The target is transcription-repair-coupling factor from Enterococcus sp.

Target sequence: MEIDLGVDAYLPDTYVSDQRQKIEIYKRIRELESQEMLDELEDDLLDRFGEYPEEVAHLLTVGQLKMDGDRALLETMRKQQETVIFTLSKVGTKRYSVEQLFEALSETTLKAGLGVEKEKMVIRLTIPKTMSEAVWLLEIQRFVKALRQQKYLSV

Starting binder sequence: QEISEEFLENLEEFKEEFEEFLKNGGSHVVEFDIKEYKDPEELAMLKEFFADFIEKAFDEFEEKNQ

All structures and binding effects described here were predicted by computation, and none was measured in a laboratory.

## Variant 1: position 28

Changing H to Y at position 28 of the binder was predicted to be helpful, and this became the current lead. Either residue, on the binder's strand, made a backbone hydrogen bond with target V116. Binder F53 gained packing on V116 while contacts elsewhere dropped away, so the interface offered no clear explanation.

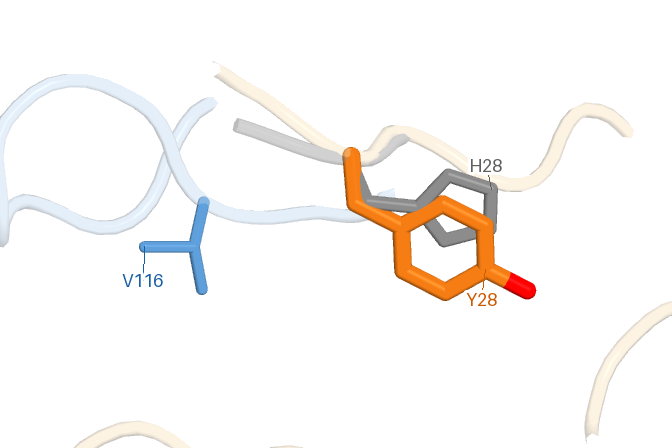
H to Y at position 28 beside target V116, with the old side chain gray, the new one orange and the target blue. In every panel, a dashed line is a polar contact in that particular model; the text goes by what most predictions agree on, which may be fewer bonds.

## Variant 2: position 46

With L to Y at position 46, the binder ranked far lower. The leucine, on the second helix, had packed against target F102, and the variant could not be placed reliably on the target. A larger ring with a polar tip probably did not suit this hydrophobic spot.

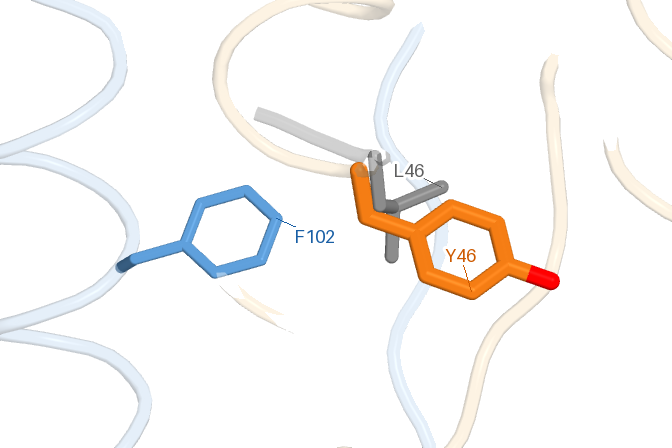
L to Y at position 46, with target F102.

## Variant 3: positions 31 and 53

E to Q at position 31 and F to L at position 53 together weakened predicted binding. The glutamate had only grazed the target, whereas Q31 hydrogen-bonded to target T126 and the A112 backbone. On the helix, L53 merely brushed target V116, where the ring had covered G115 and V116, and binder E62 lost its salt bridge to target K94. The new hydrogen bonds apparently did not offset these losses.

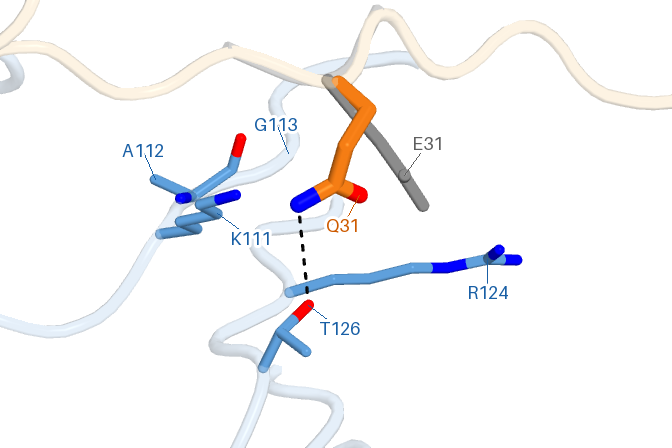
E to Q at position 31, with target K111, A112, G113, R124 and T126.

## Variant 4: position 30

V to L at position 30 ranked worse. The backbone hydrogen bond to target L114 survived, but binder F53 came off target V116 and the E62 salt bridge was lost. Valine favors strands more than leucine does, and the longer side chain may also have nudged the helix.

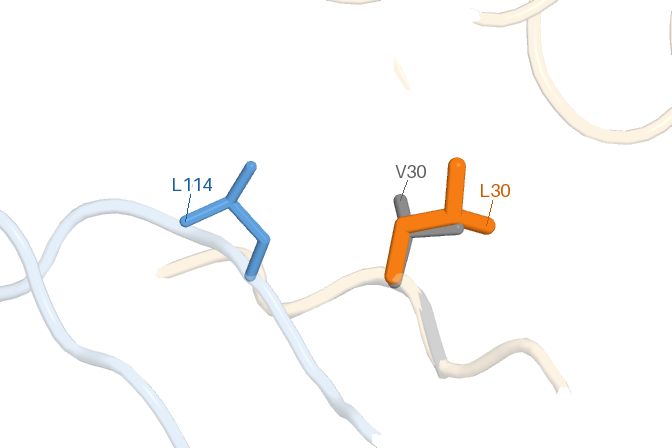
V to L at position 30, with target L114.

## Variant 5: positions 31 and 54

Predicted binding was stronger with E to Y at position 31 and I to L at position 54, and both joined the current lead. Y31 packed on target G113 and R124, which the glutamate had hardly reached, while binder V29 left R124. L54 kept the isoleucine's contact with target M121. A ring can lie well over glycine and along arginine, though neither mutation was tested alone.

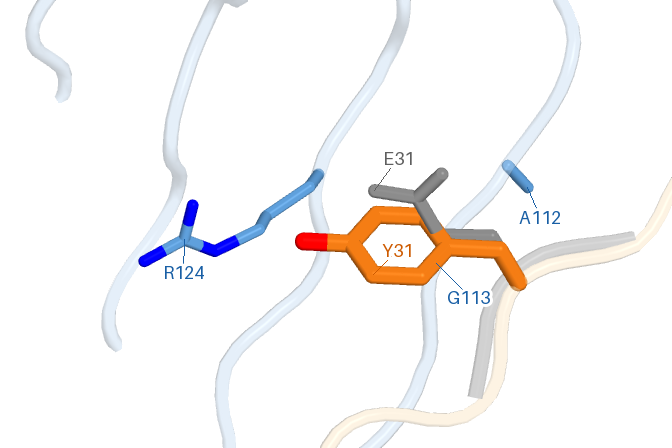
E to Y at position 31, with target A112, G113 and R124.

## Variant 6: position 58

F to M at position 58 was predicted to be harmless, with no real change in rank, and was not kept. The phenylalanine had packed on target T93, K94 and M121, and methionine retained only T93. The ring's wider reach seemed dispensable in this background.

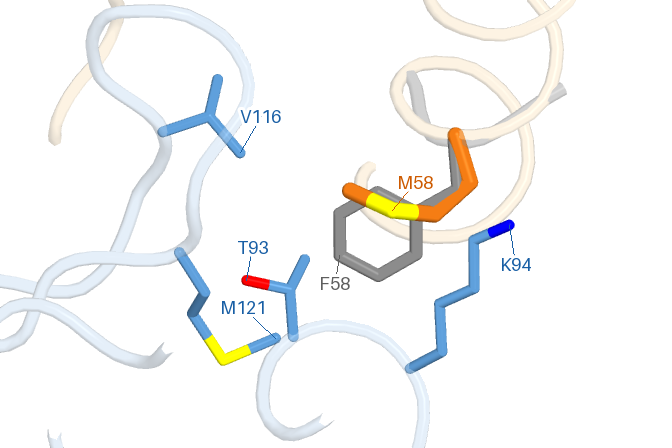
F to M at position 58, with target T93, K94, V116 and M121.

## Variant 7: positions 28 and 50

Y to A at position 28 with F to L at position 50 ranked about level with the current lead, which stayed in place. A28 still made the backbone bond to target V116. L50 reached target V98, F102 and L114 just as the phenylalanine had, and binder I34 gained target L105. Unless opposing effects cancelled, neither ring was essential.

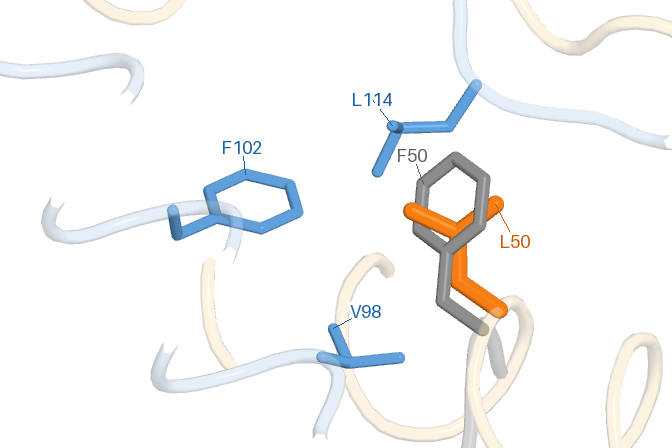
F to L at position 50, with target V98, F102 and L114.

## Variant 8: positions 50 and 53

Combining F to Y at position 50 with F to S at position 53 was predicted to be very harmful. Y50 kept the same partners but brought a hydroxyl to a hydrophobic patch. S53 lost the packing on target G115 and V116, and binder K35 lost its hydrogen bond to the target T109 backbone. Either mutation could have been responsible.

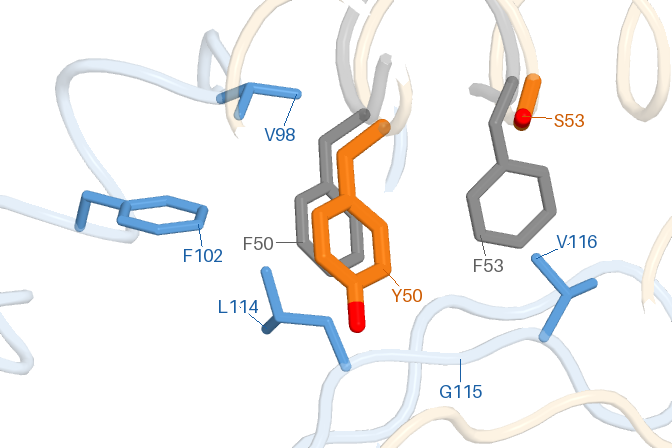
F to Y at position 50 and F to S at position 53, with target V98, F102, L114, G115 and V116.

## Variant 9: positions 33 and 58

The variant with D to E at position 33 and F to Y at position 58 ranked much worse. In the loop, E33 still packed on target K111, but nearby binder K35 lost its bond to target T109. Y58 held target T93 and K94 but not M121. Since methionine had given up M121 harmlessly, the added hydroxyl or the altered loop seemed a likelier cause.

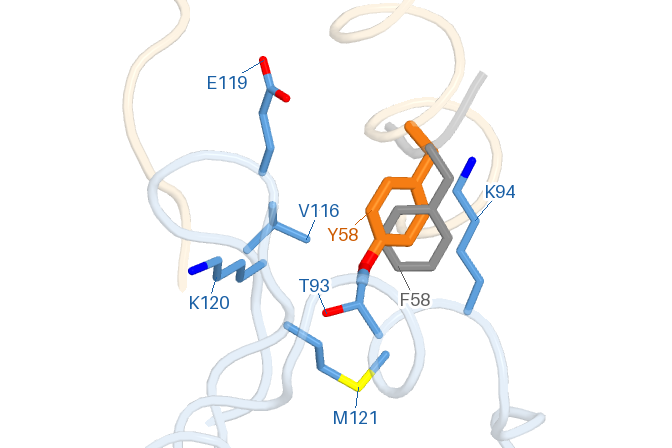
F to Y at position 58, with target residues including T93, K94 and M121.

## Variant 10: positions 29 and 50

V to G at position 29, paired with F to Y at position 50, made predicted binding far weaker, and no dependable binding arrangement emerged. Glycine removed the side chain that had packed on target G113 and L114, and it tends to destabilize strands. Tyrosine again put a polar group where phenylalanine had met target V98, F102 and L114. The two effects could not be separated.

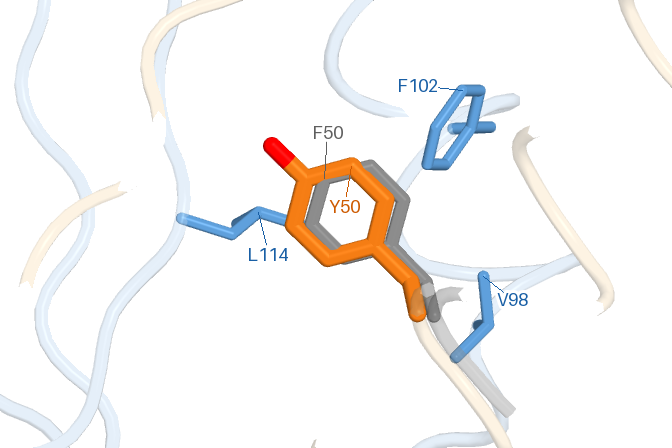
F to Y at position 50, with target V98, F102 and L114.

## Variant 11: positions 33 and 53

D to E at position 33 with F to L at position 53 ranked lower. E33 stayed on target K111, and the bond from binder K35 to target T109 again disappeared. L53 made no lasting contact, suggesting that leucine could not replace the broad ring over target G115 and V116.

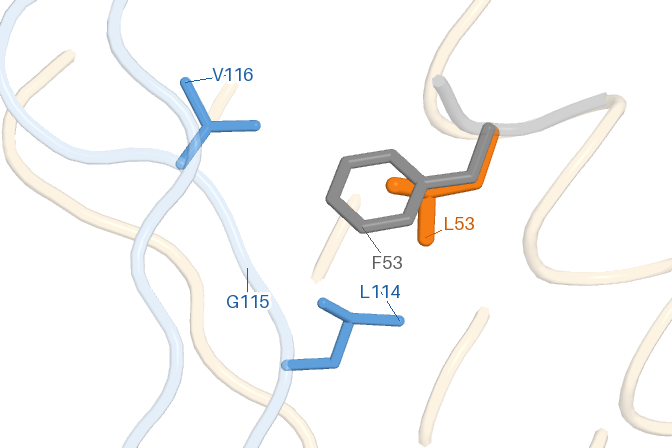
F to L at position 53, with target L114, G115 and V116.

## Variant 12: position 54

On its own, L to A at position 54 was predicted to be strongly harmful. Leucine, like isoleucine before it, had packed on target M121, and alanine made no stable contact. Binder F58 picked up target V116, but the shortened side chain probably left a hydrophobic gap.

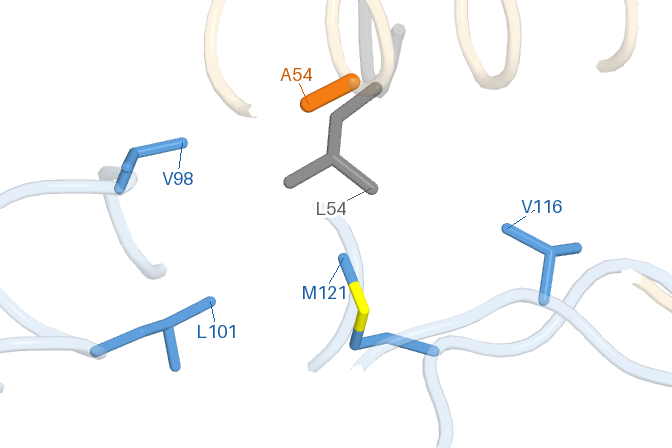
L to A at position 54, with target V98, L101, V116 and M121.

## Variant 13: positions 27 and 47

S to F at position 27 and K to W at position 47 left the binder ranking far worse, with its placement uncertain. The serine had sat against target E117. The lysine had laid its chain along target V98 and F102 and formed a salt bridge with E99. Tryptophan could not supply that charge, and either bulky replacement may have crowded the interface.

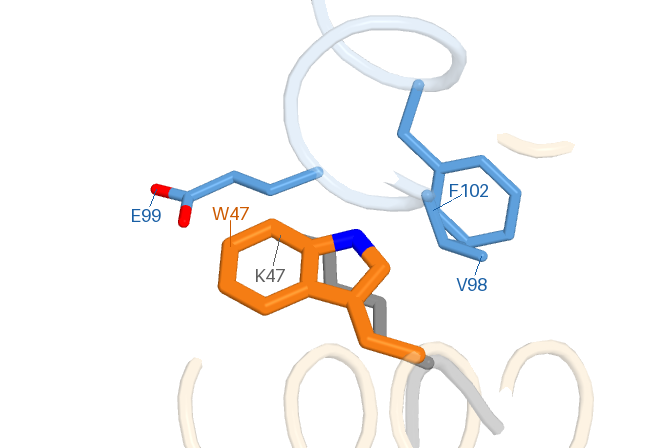
K to W at position 47, with target V98, E99 and F102.

## Variant 14: positions 30 and 62

Predicted binding was much weaker with V to L at position 30 and E to D at position 62. L30 kept the backbone bond to target L114, and D62 kept the salt bridge to target K94. The losses lay elsewhere, with binder F21 leaving target V116, F53 leaving G115 and K35 leaving T109. The longer L30 and shorter D62 may have shifted the binder's seating.

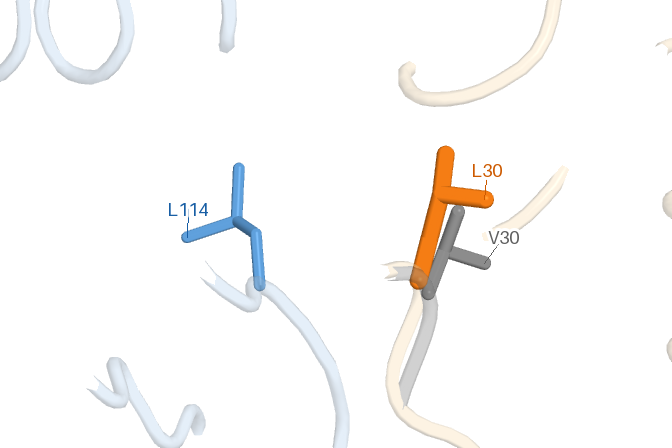
V to L at position 30, with target L114.

## Variant 15: positions 29 and 50

V to I at position 29 with F to V at position 50 ranked higher, and the pair was carried into the current lead. I29 kept target G113 and L114 and extended to R124, while preserving the branched shape that strands favor. V50 still met target V98, F102 and L114. Binder I34 gained target L105 and A51 gained V98, although F53 left V116. A smaller residue at 50 may have let the helix settle closer, but the credit belonged to the pair.

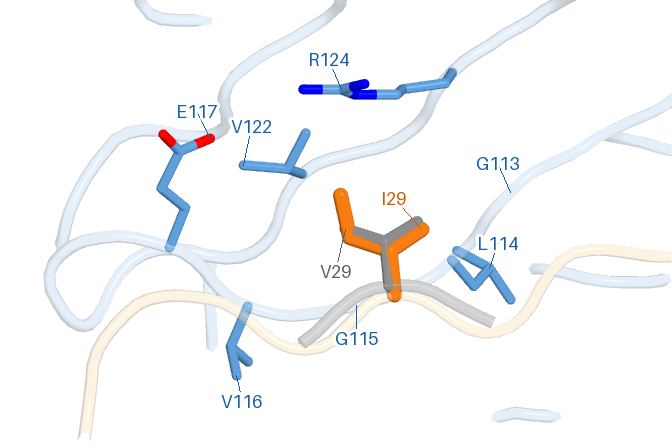
V to I at position 29, with target residues including G113, L114 and R124.

## Variant 16: positions 30 and 61

Together, V to L at position 30 and F to S at position 61 were predicted to be harmful. S61 traded the ring's packing on target V116 and E119 for hydrogen bonds to the backbone of K118 and E119. L30 stayed paired with target L114, but binder Y28 lost its backbone bond to V116, and F21 left V116 too. That end of the strand pairing appeared to have loosened.

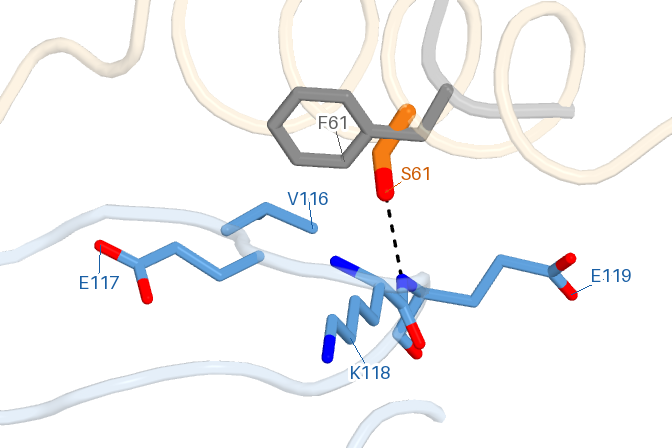
F to S at position 61, with the old binder overlaid on the new pose and target V116, E117, K118 and E119 shown.

## Variant 17: positions 27 and 61

S to V at position 27 with F to S at position 61 ranked far below the current lead. V27 stayed against target E117, and S61 again bonded to the target loop's backbone. Binder F21 and Y28 again lost target V116, and L54 moved from target M121 to L114 and G115. The recurring pattern suggested that the F61 ring helped hold this end in place.

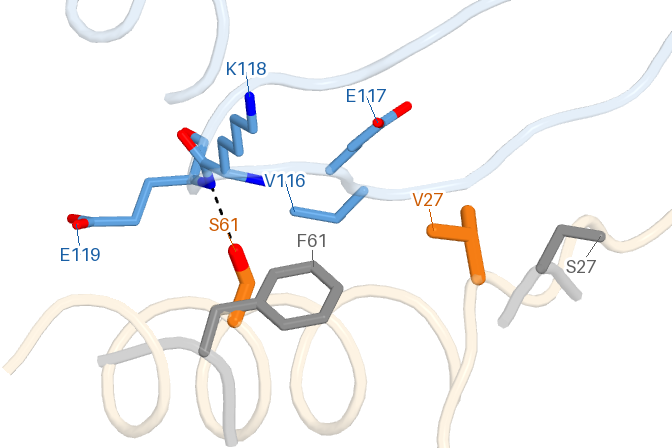
F to S at position 61 and S to V at position 27, with the old binder overlaid on the new pose and target V116, E117, K118 and E119 shown.

## Variant 18: positions 30 and 58

For V to L at position 30 with F to M at position 58, predicted binding was far weaker. M58 kept target T93 but exchanged K94 for V116 and E119. L30 held its backbone bond, yet binder F21 and Y28 lost target V116, and L54 lost M121. Earlier single mutations made L30 the likelier culprit, although they had been tested in different backgrounds.

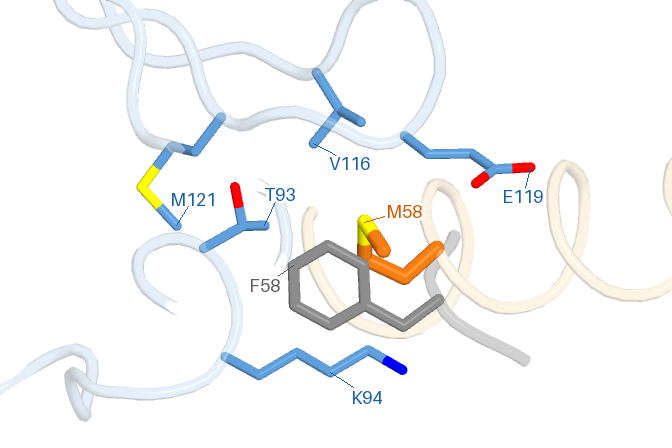
F to M at position 58, with target T93, K94, V116, E119 and M121.

## The final design and the target's preferences

The best design was variant 15, which ranked far higher than the start and had a confidently predicted interface. It carried H to Y at position 28, V to I at position 29, E to Y at position 31, F to V at position 50 and I to L at position 54.

Final binder sequence: QEISEEFLENLEEFKEEFEEFLKNGGSYIVYFDIKEYKDPEELAMLKEFVADFLEKAFDEFEEKNQ

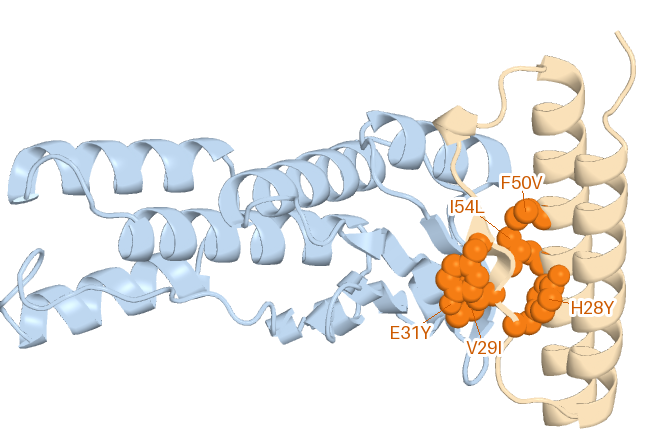
The final complex, with the target pale blue, the binder pale orange and the side chains that differ from the start as orange spheres.

The predictions favored a binder strand pairing through the backbone of positions 28, 30 and 32 with target V116, L114 and A112. Along it, they preferred tyrosine over histidine at 28 and valine over leucine at 30. Isoleucine at 29 and tyrosine at 31, each introduced with another mutation, covered target G113 and R124.

They also favored hydrophobic cover for target V98, F102, L105 and L114, supplied by binder F32, I34, L43, L46 and a nonpolar residue at 50, where valine sufficed. Position 54 needed a side chain long enough to reach target M121. The best designs kept rings at 53 and 61, and charged K47 and E62 opposite target E99 and K94.

The clearest things to avoid were tyrosine at 46, alanine at 54 and leucine at 30. Tyrosine at 50 or 58, glycine at 29, glutamate at 33, aspartate at 62, tryptophan at 47, larger residues at 27 and smaller ones at 53 or 61 were disfavored too, though only in combinations. Where new hydrogen bonds came with lost aromatic packing, predicted binding was weaker.